Target: glutathione S-transferase from Amborella trichopoda

Target sequence: MTSLEKFEGVKILGTWTSPFCLRVELALNLKGISYEYIEQDLRNKSPLLLQLNPVHKKAPVLIHNDKAISESLIILEYIDETWQKIAPLVPENAYKKALVRFWADFFERKVIETTIEFTENLKVFEHGVQKDFEGENPFFNGEIPGFLGVVVCSLSSWIKVLEMVSGERLVVTEKTCVLFMASCFQ

Starting binder sequence: MSDFEKDILERAFAYLSRYVDKDDPHLKKFVKLYDEYINGDLDEDEKEVLAFKILHLALDIEDERK

Co-folded model of the target and the binder:
């Protein structure tokens, strides 16, 4: 209780090597929200981390108004809802919003979190976003970086290595992630 | 930790071992780190940090090769 009451700004408990923590930083940077980054010692997790995320005991944890929020995709939704007028990550159109959420969930559950067949699921992802977002960039919300881009392009280095070892370009994801990351740092 | 990370690093290990000189000091470093990742007594978070290091070393080795 007492330690949570001292957090007046936005803070992230994270590790610099985690793409899931990078998702949170990208979203806050896109919104122009200042934050304190509290690096976690992976061998000696802080008492604060264990208190704030006792269930999974993992980063990232976002602290805002002394309230802790865990899980990177949940944190992204919280950020977008809390600062919804600044660089909205999802489109207003309900159907397009559903497509963005569907493919983000698919990527997370079927490509990142799956124990088998992630390569085939990545092909399904690439084909699906090409079909569902034909004529548009799936990683952008109009001309600004969007939710699906934050979810996928945080893993751009992993995608680059996969492209390297396969000898094939992952044109939809790699090409789009390069454009996305360039836009985030302008 | 997901099989996504492990599988990608395994493919990178096979790729670099095939195309890079076995005596290359950067490859030797890669192999050492990868061995610790696979065989070391590491928890999930320690593996995440090591995986990040291995991933970027693989990219650096490939960039230097070309």

All structures and binding outcomes here are computed predictions, not measurements.

## Step 1

Problem: Does S2P+F52I+L55M+A58G improve recognition of the target? In the binder's third helix, F52 rests on target W16 and T17, L55 meets S157, W158 and V161, and A58 grazes M164. Loop residue S2 has no steady partner.

Solution: No, predicted recognition worsens sharply, and the starting design remains the running best. M55 keeps its partners, but I52 loses target W16, the binder shifts, and its L9 and A51 leave target W158. Glycine may loosen the helix, though no swap is isolated.

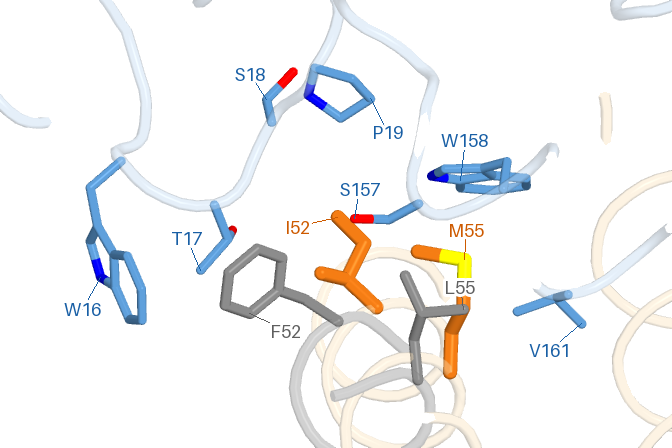
L55M and F52I near target W16, T17 and W158, with old side chains gray, new ones orange and target residues blue. Throughout, dashed lines are the polar contacts of just the one model drawn; a bond that most other predictions lack is treated as absent in the text.

## Step 2

Problem: Does D7A+L55N improve or worsen binding? D7, in the first helix, lies against target F118, and L55 against S157, W158 and V161.

Solution: Neither; the prediction looks neutral, and the pair is not kept. A7 still meets target F118. N55 gives up V161 but hydrogen-bonds to the S157 backbone, perhaps an even trade.

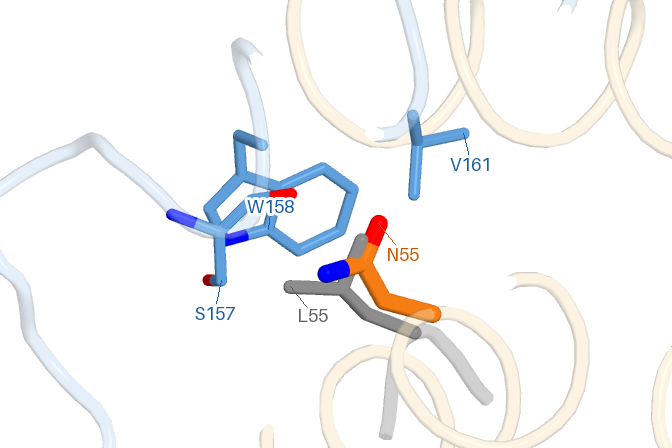
L55N beside target S157, W158 and V161.

## Step 3

Problem: How would R11S+E46D change the interaction? First-helix R11 leans on target V165, and third-helix E46 forms a salt bridge with target R43.

Solution: It is predicted to weaken, so both swaps are dropped. S11 still touches V165, but D46 loses the bridge, probably because aspartate is one carbon shorter.

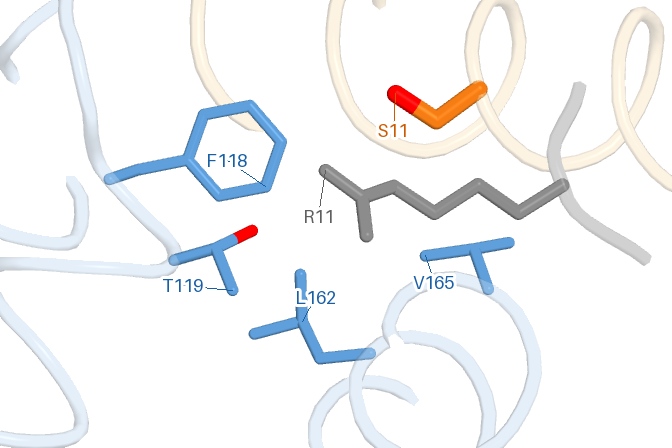
R11S beside target F118 and V165.

## Step 4

Problem: If S2R+V49Q+L55N were made, would binding suffer? S2 lacks a steady partner, third-helix V49 only brushes target T17 and L42, and L55 lies on S157, W158 and V161.

Solution: No, predicted binding improves, giving a new running best. R2 reaches target F20 and I112 and pairs with E113. Q49 hydrogen-bonds to the backbone of target L42, while N55 bonds to S157 and retains W158 and V161. These added polar links plausibly help together.

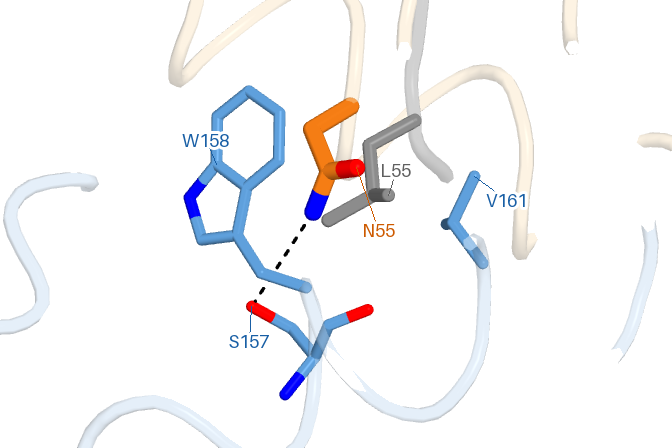
L55N among target S157, W158 and V161.

## Step 5

Problem: Does F4M+E5F+R11M+H56F improve recognition? Along the first helix, F4 touches target I112, F118 and W158, E5 touches W158, and R11 touches V165. Third-helix H56 meets target T17.

Solution: Yes, predicted recognition improves, and all four carry forward. F5 nestles among target F20, I112, L155 and W158, while M4 covers V111, I112 and F118. M11 adds F118 and F56 adds S157. Replacing charges with nonpolar groups on this oily surface likely outweighs the loss of binder R2's salt bridge.

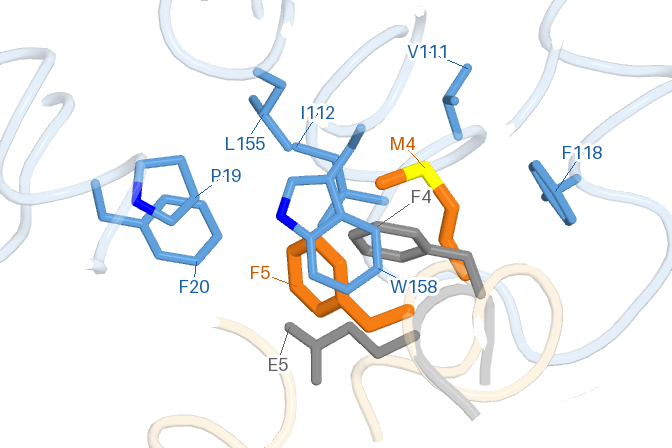
F4M and E5F among target F20, I112, F118, L155 and W158.

## Step 6

Problem: Is binding better or worse with F5V+K53Q+F56L? F5 sits among target F20, I112, L155 and W158. In the third helix, K53 skims target T17, and F56 covers T17 and S157.

Solution: Much worse in the prediction, so the running best stands. V5 keeps only target W158, L56 trades S157 for W16, and Q53 changes little. Valine seems too small to span the patch that the ring filled.

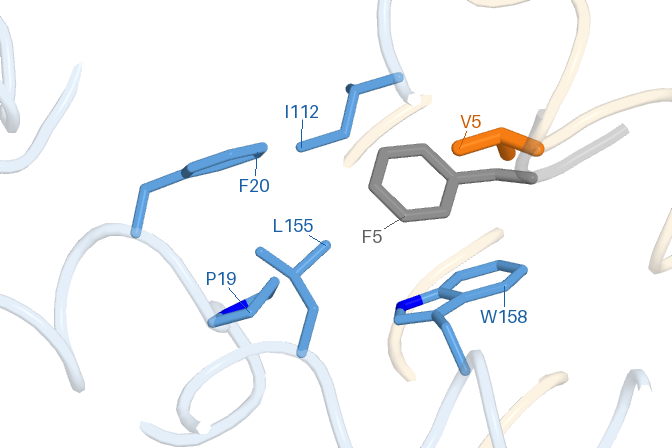
F5V near target F20, I112, L155 and W158.

## Step 7

Problem: How would R2E+Y15W change the interaction? R2 rests on target F20, and first-helix Y15 on M164 and V165.

Solution: Little change is expected, and neither swap is kept. E2 moves to target T115, while W15 holds both partners and hydrogen-bonds to the M164 backbone. Binder M4 and D7 also gain hydrogen bonds, so extra bonds need not bring a predicted benefit.

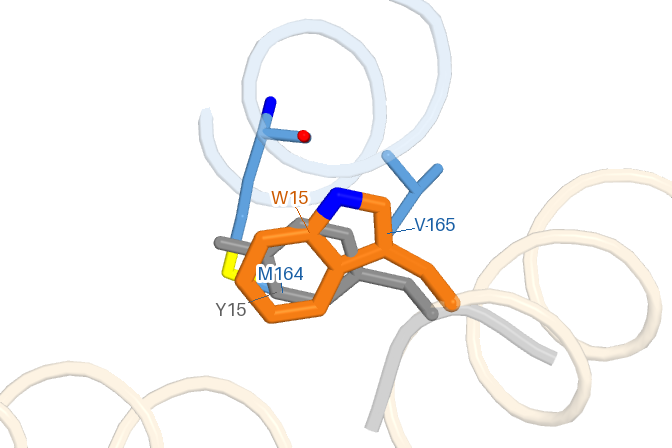
Y15W beside target M164 and V165.

## Step 8

Problem: Would binding suffer with M1Y+D3G? At the binder's N-terminus, M1 grazes target E113, and D3 touches T115 from the start of the first helix.

Solution: No, modelled binding improves, and this becomes the running best. Y1 settles on target T115, and the backbones of G3 and M4 hydrogen-bond to those of target I112 and T114, respectively. Having no side chain, glycine may let the chains draw closer.

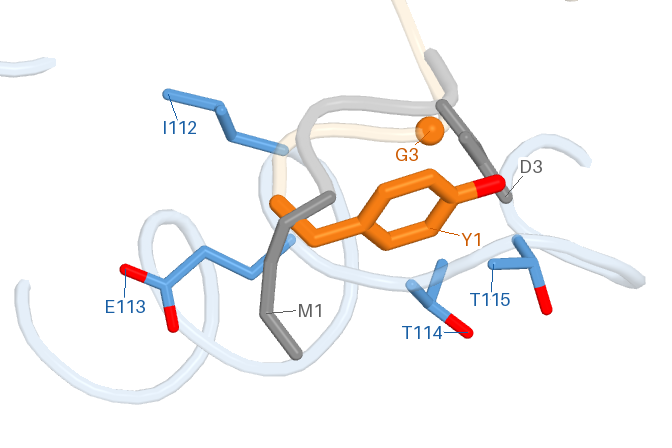
D3G and M1Y near target I112, T114 and T115.

## Step 9

Problem: Does I8L+L9P+N55Y+L59W improve recognition? First-helix I8 contacts target F118, W158, V161 and L162, and L9 contacts W158. In the third helix, N55 bonds to target S157, and L59 meets S157, K160 and V161.

Solution: No, predicted recognition falls steeply, and the swaps are discarded. No reliable bound arrangement emerges, leaving no contacts to interpret. Proline may break the first helix, and two bulky rings may crowd the target.

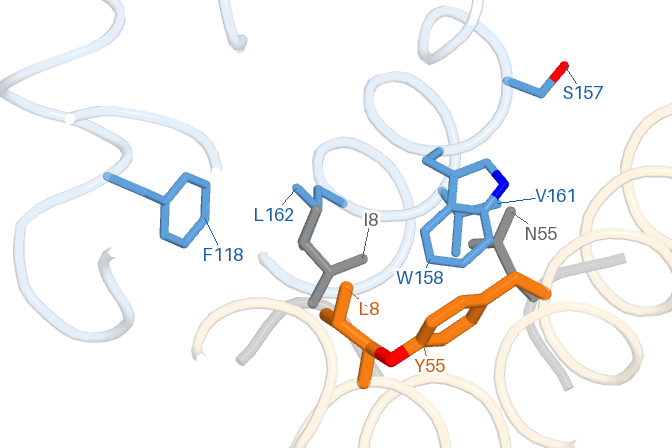
I8L and N55Y near target F118, S157, W158 and V161.

## Step 10

Problem: Does R2Y+A12H+E46D+E48I help or hurt binding? R2 touches target F20, I112 and E113, and first-helix A12 brushes V161 and V165. In the third helix, E46 lies on target R43 and E48 skims F20.

Solution: It hurts predicted binding badly and is set aside. Y2 keeps the same partners and H12 meets target V161, but D46 loses R43 and I48 finds no steady partner. Binder M4 and Q49 also lose their bonds to the target backbone, suggesting a disturbed fit.

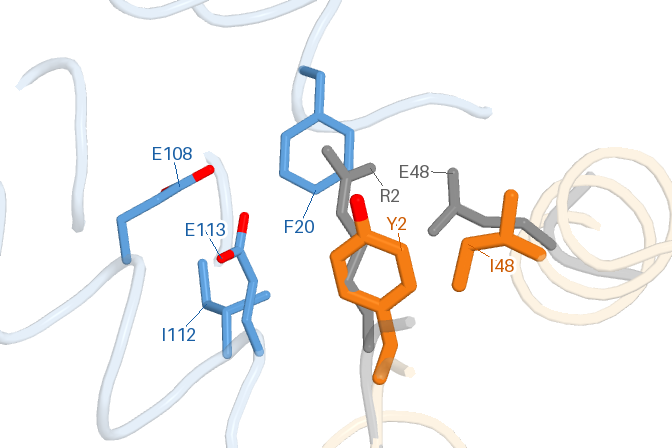
R2Y and E48I near target F20, I112 and E113.

## Step 11

Problem: What would Y15W+L42D+K53S+A58G do to the interaction? Y15 lies on target M164 and V165. The binder's loop residue L42, along with K53 and A58, only grazes target R43, T17 and M164, respectively.

Solution: It is predicted to weaken greatly, with no dependable placement, so nothing carries forward. Y15W was tolerated in step 7, which points toward the other swaps. A58G, shared with step 1, could destabilize the third helix.

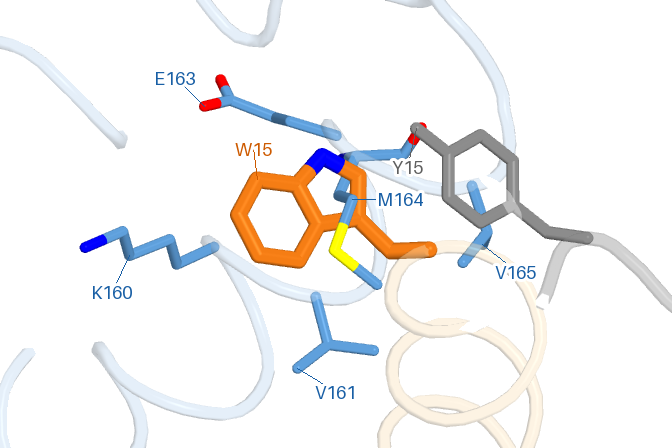
Y15W near target M164 and V165, with the variant laid onto the earlier design's pose.

## Step 12

Problem: If Y15N+L42E+D45E+E48T were made, would binding suffer? Third-helix D45 forms salt bridges with target K45 and K58, and Y15 covers target M164 and V165. Binder L42 and E48 lightly touch target R43 and F20, respectively.

Solution: Yes, predicted binding suffers heavily, and the running best stays. E45 loses both bridges, N15 loses target M164, and E42 and T48 lack steady partners. Keeping the charge at position 45 does not preserve its pairings here, perhaps because side-chain length matters too.

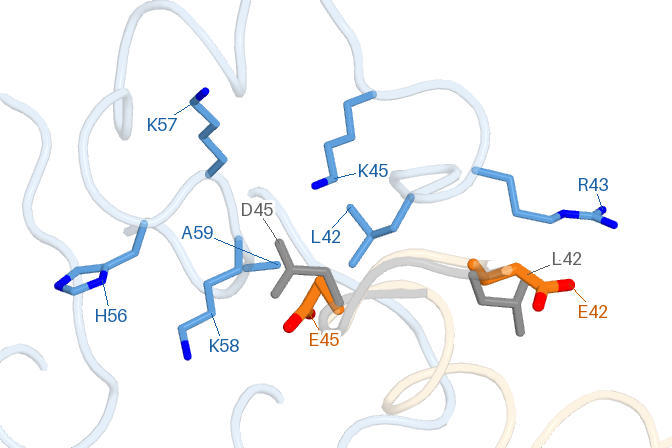
D45E and L42E near target L42, R43, K45 and K58.

## Step 13

Problem: Does Y1M+Y37A+Q49N+F52H improve recognition? Y1 touches target T115, and second-helix Y37 has no steady partner. Q49 bonds to the backbone of target L42, while F52 spreads over target T17 through F20 and W158.

Solution: No, computed recognition is far poorer, and the set is dropped. Without a trustworthy bound structure, the cause is uncertain. N49 may fall short of the target backbone, or losing Y37 may weaken the binder's fold.

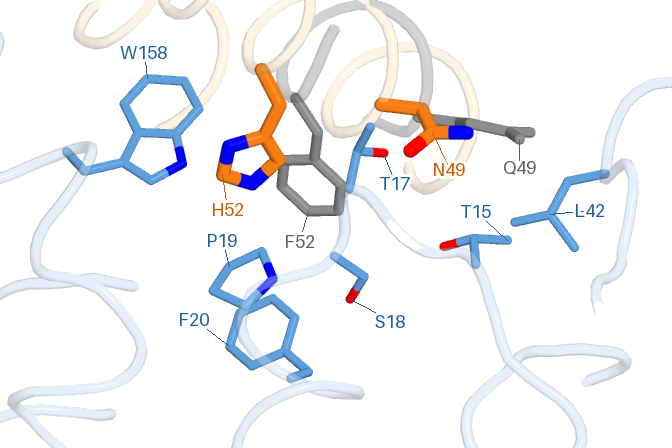
F52H and Q49N near target T17, F20, L42 and W158, with the variant laid onto the earlier design's pose.

## Step 14

Problem: Does D7A+E10K+F52N+K53E improve or worsen binding? D7 meets target F118, and first-helix E10 has no steady partner. F52 covers target T17 through F20 and W158, while K53 brushes T17.

Solution: It improves predicted binding and becomes the running best. N52 touches fewer residues but hydrogen-bonds to target W158, and E53 forms a salt bridge with target R43. A7 adds T115, K10 stays free, and binder R2 pairs with target E108. Better matching of polar groups may explain the joint gain.

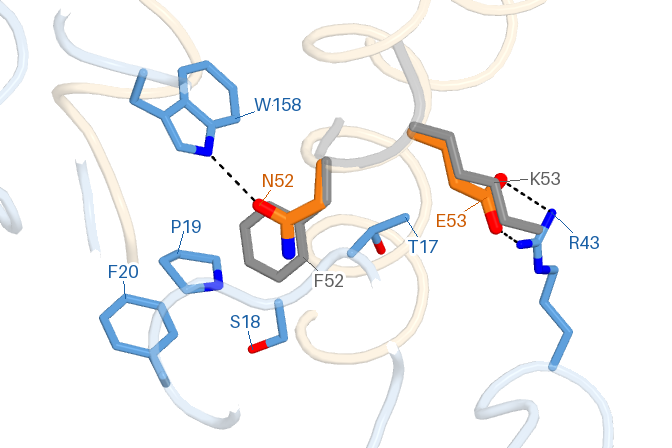
F52N and K53E near target T17, R43 and W158.

## Step 15

Problem: How would Y15H+D43N+N55Y+F56L change the interaction? Y15 covers target M164 and V165, and the binder's loop residue D43 pairs with target K45. N55 bonds twice to target S157, and F56 lies on T17 and S157.

Solution: Modelled binding weakens drastically, with no convincing placement, and the running best holds. D43N removes a charge, and tyrosine is unlikely to reproduce N55's bonds. N55Y and F56L each appeared in an earlier steep decline, though never alone.

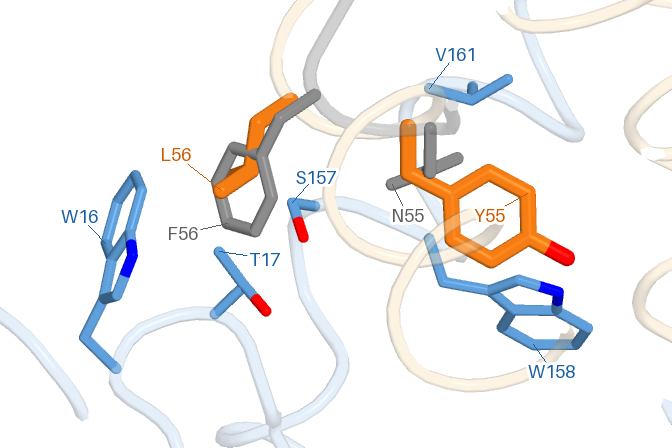
N55Y and F56L near target T17, S157 and W158.

## Step 16

Problem: Would binding suffer with F5L+Y15F+Q49M+F56Y? F5 contacts target F20, L155 and W158, and Y15 contacts M164 and V165. Q49 hydrogen-bonds to target D41 and L42, and F56 meets T17 and S157.

Solution: Yes, predicted binding suffers severely, so these swaps are left behind. No credible complex emerges to show why. Methionine lacks glutamine's hydrogen-bonding amide, and leucine may underfill the patch around position 5.

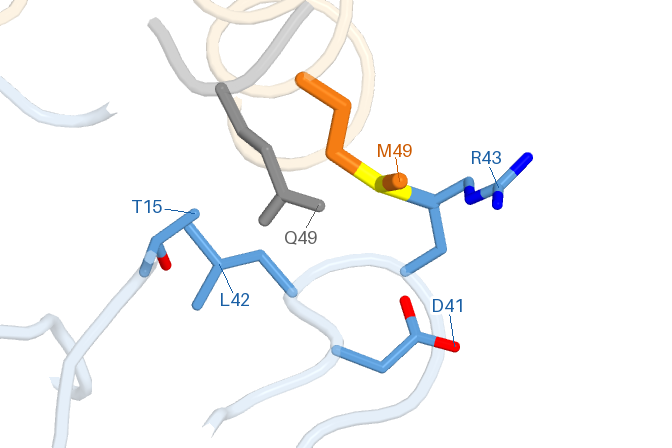
Q49M beside target D41 and L42.

## Step 17

Problem: Does G3N+M4Y+F5S+E48I improve recognition? G3 and M4 bond to the target backbone at I112, and M4 also at T114. F5 touches target F20, L155 and W158, and E48 touches F20.

Solution: No, predicted recognition drops sharply, leaving the running best unchanged. The backbone bonds vanish, S5 retains only target W158, and I48 has no steady partner. Extra bulk at positions 3 and 4, with too little at 5, probably unseats the first helix.

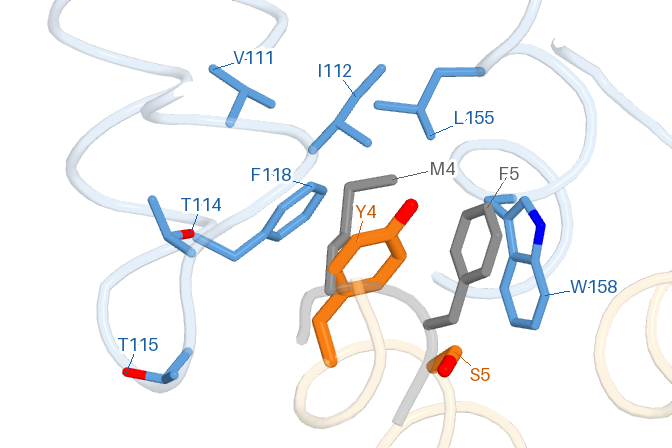
M4Y and F5S near target I112, T114, F118 and W158.

## Step 18

Problem: Is binding better or worse with Y1M+K29E+N52H? Y1 hydrogen-bonds to target T115, and second-helix K29 has no steady partner. N52 touches target T17 and bonds to W158.

Solution: Neither; predicted binding holds steady, and the swaps are not adopted. M1 loses its bond and E29 stays free. H52 preserves the bond to target W158 and adds S18 and P19, suggesting that histidine can stand in for asparagine.

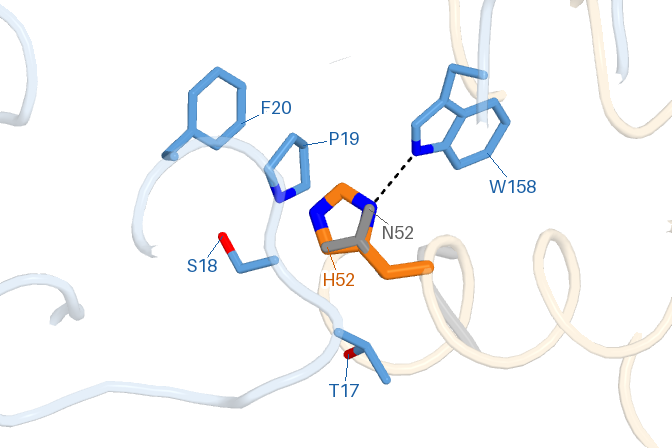
N52H beside target T17, S18, P19 and W158.

## What the predictions favor

The overall best comes from step 14 and includes the swaps from steps 4, 5 and 8. Its predicted binding is far better than the starting design's, with a confidently modelled interface.

Final binder sequence: YRGMFKAILKMAFAYLSRYVDKDDPHLKKFVKLYDEYINGDLDEDEKEQLANEINFLALDIEDERK

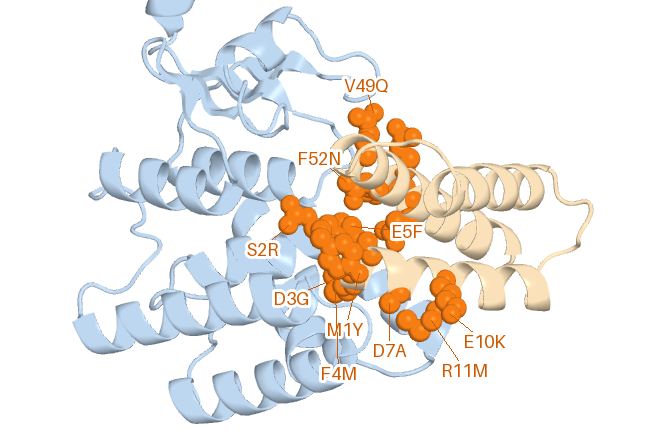
The final complex, with the target pale blue, the binder pale orange and side chains that differ from the start as orange spheres.

The predictions favor a nonpolar first helix against target F20, I112, F118, W158, V161 and V165. Binder F5 supplies a large ring, M4, I8, L9 and M11 supply aliphatic bulk, and Y15 covers target M164 and V165. Glycine at position 3 appears to leave room for backbone bonds to target I112 and T114.

The third helix favors mixed chemistry. Binder Q49 hydrogen-bonds to target D41 and L42, asparagine or histidine at 52 to W158, and N55 to S157, with F56 and L59 packing alongside. Acidic binder residues D43, D45, E46 and E53 suit the target's basic K45 and R43.

Most swaps came in groups, so individual blame is tentative. The predictions argue against shrinking binder F5, shortening E46 or Q49, replacing E48 with isoleucine or threonine, and placing tyrosine at 55, leucine at 56, proline at 9 or glycine at 58.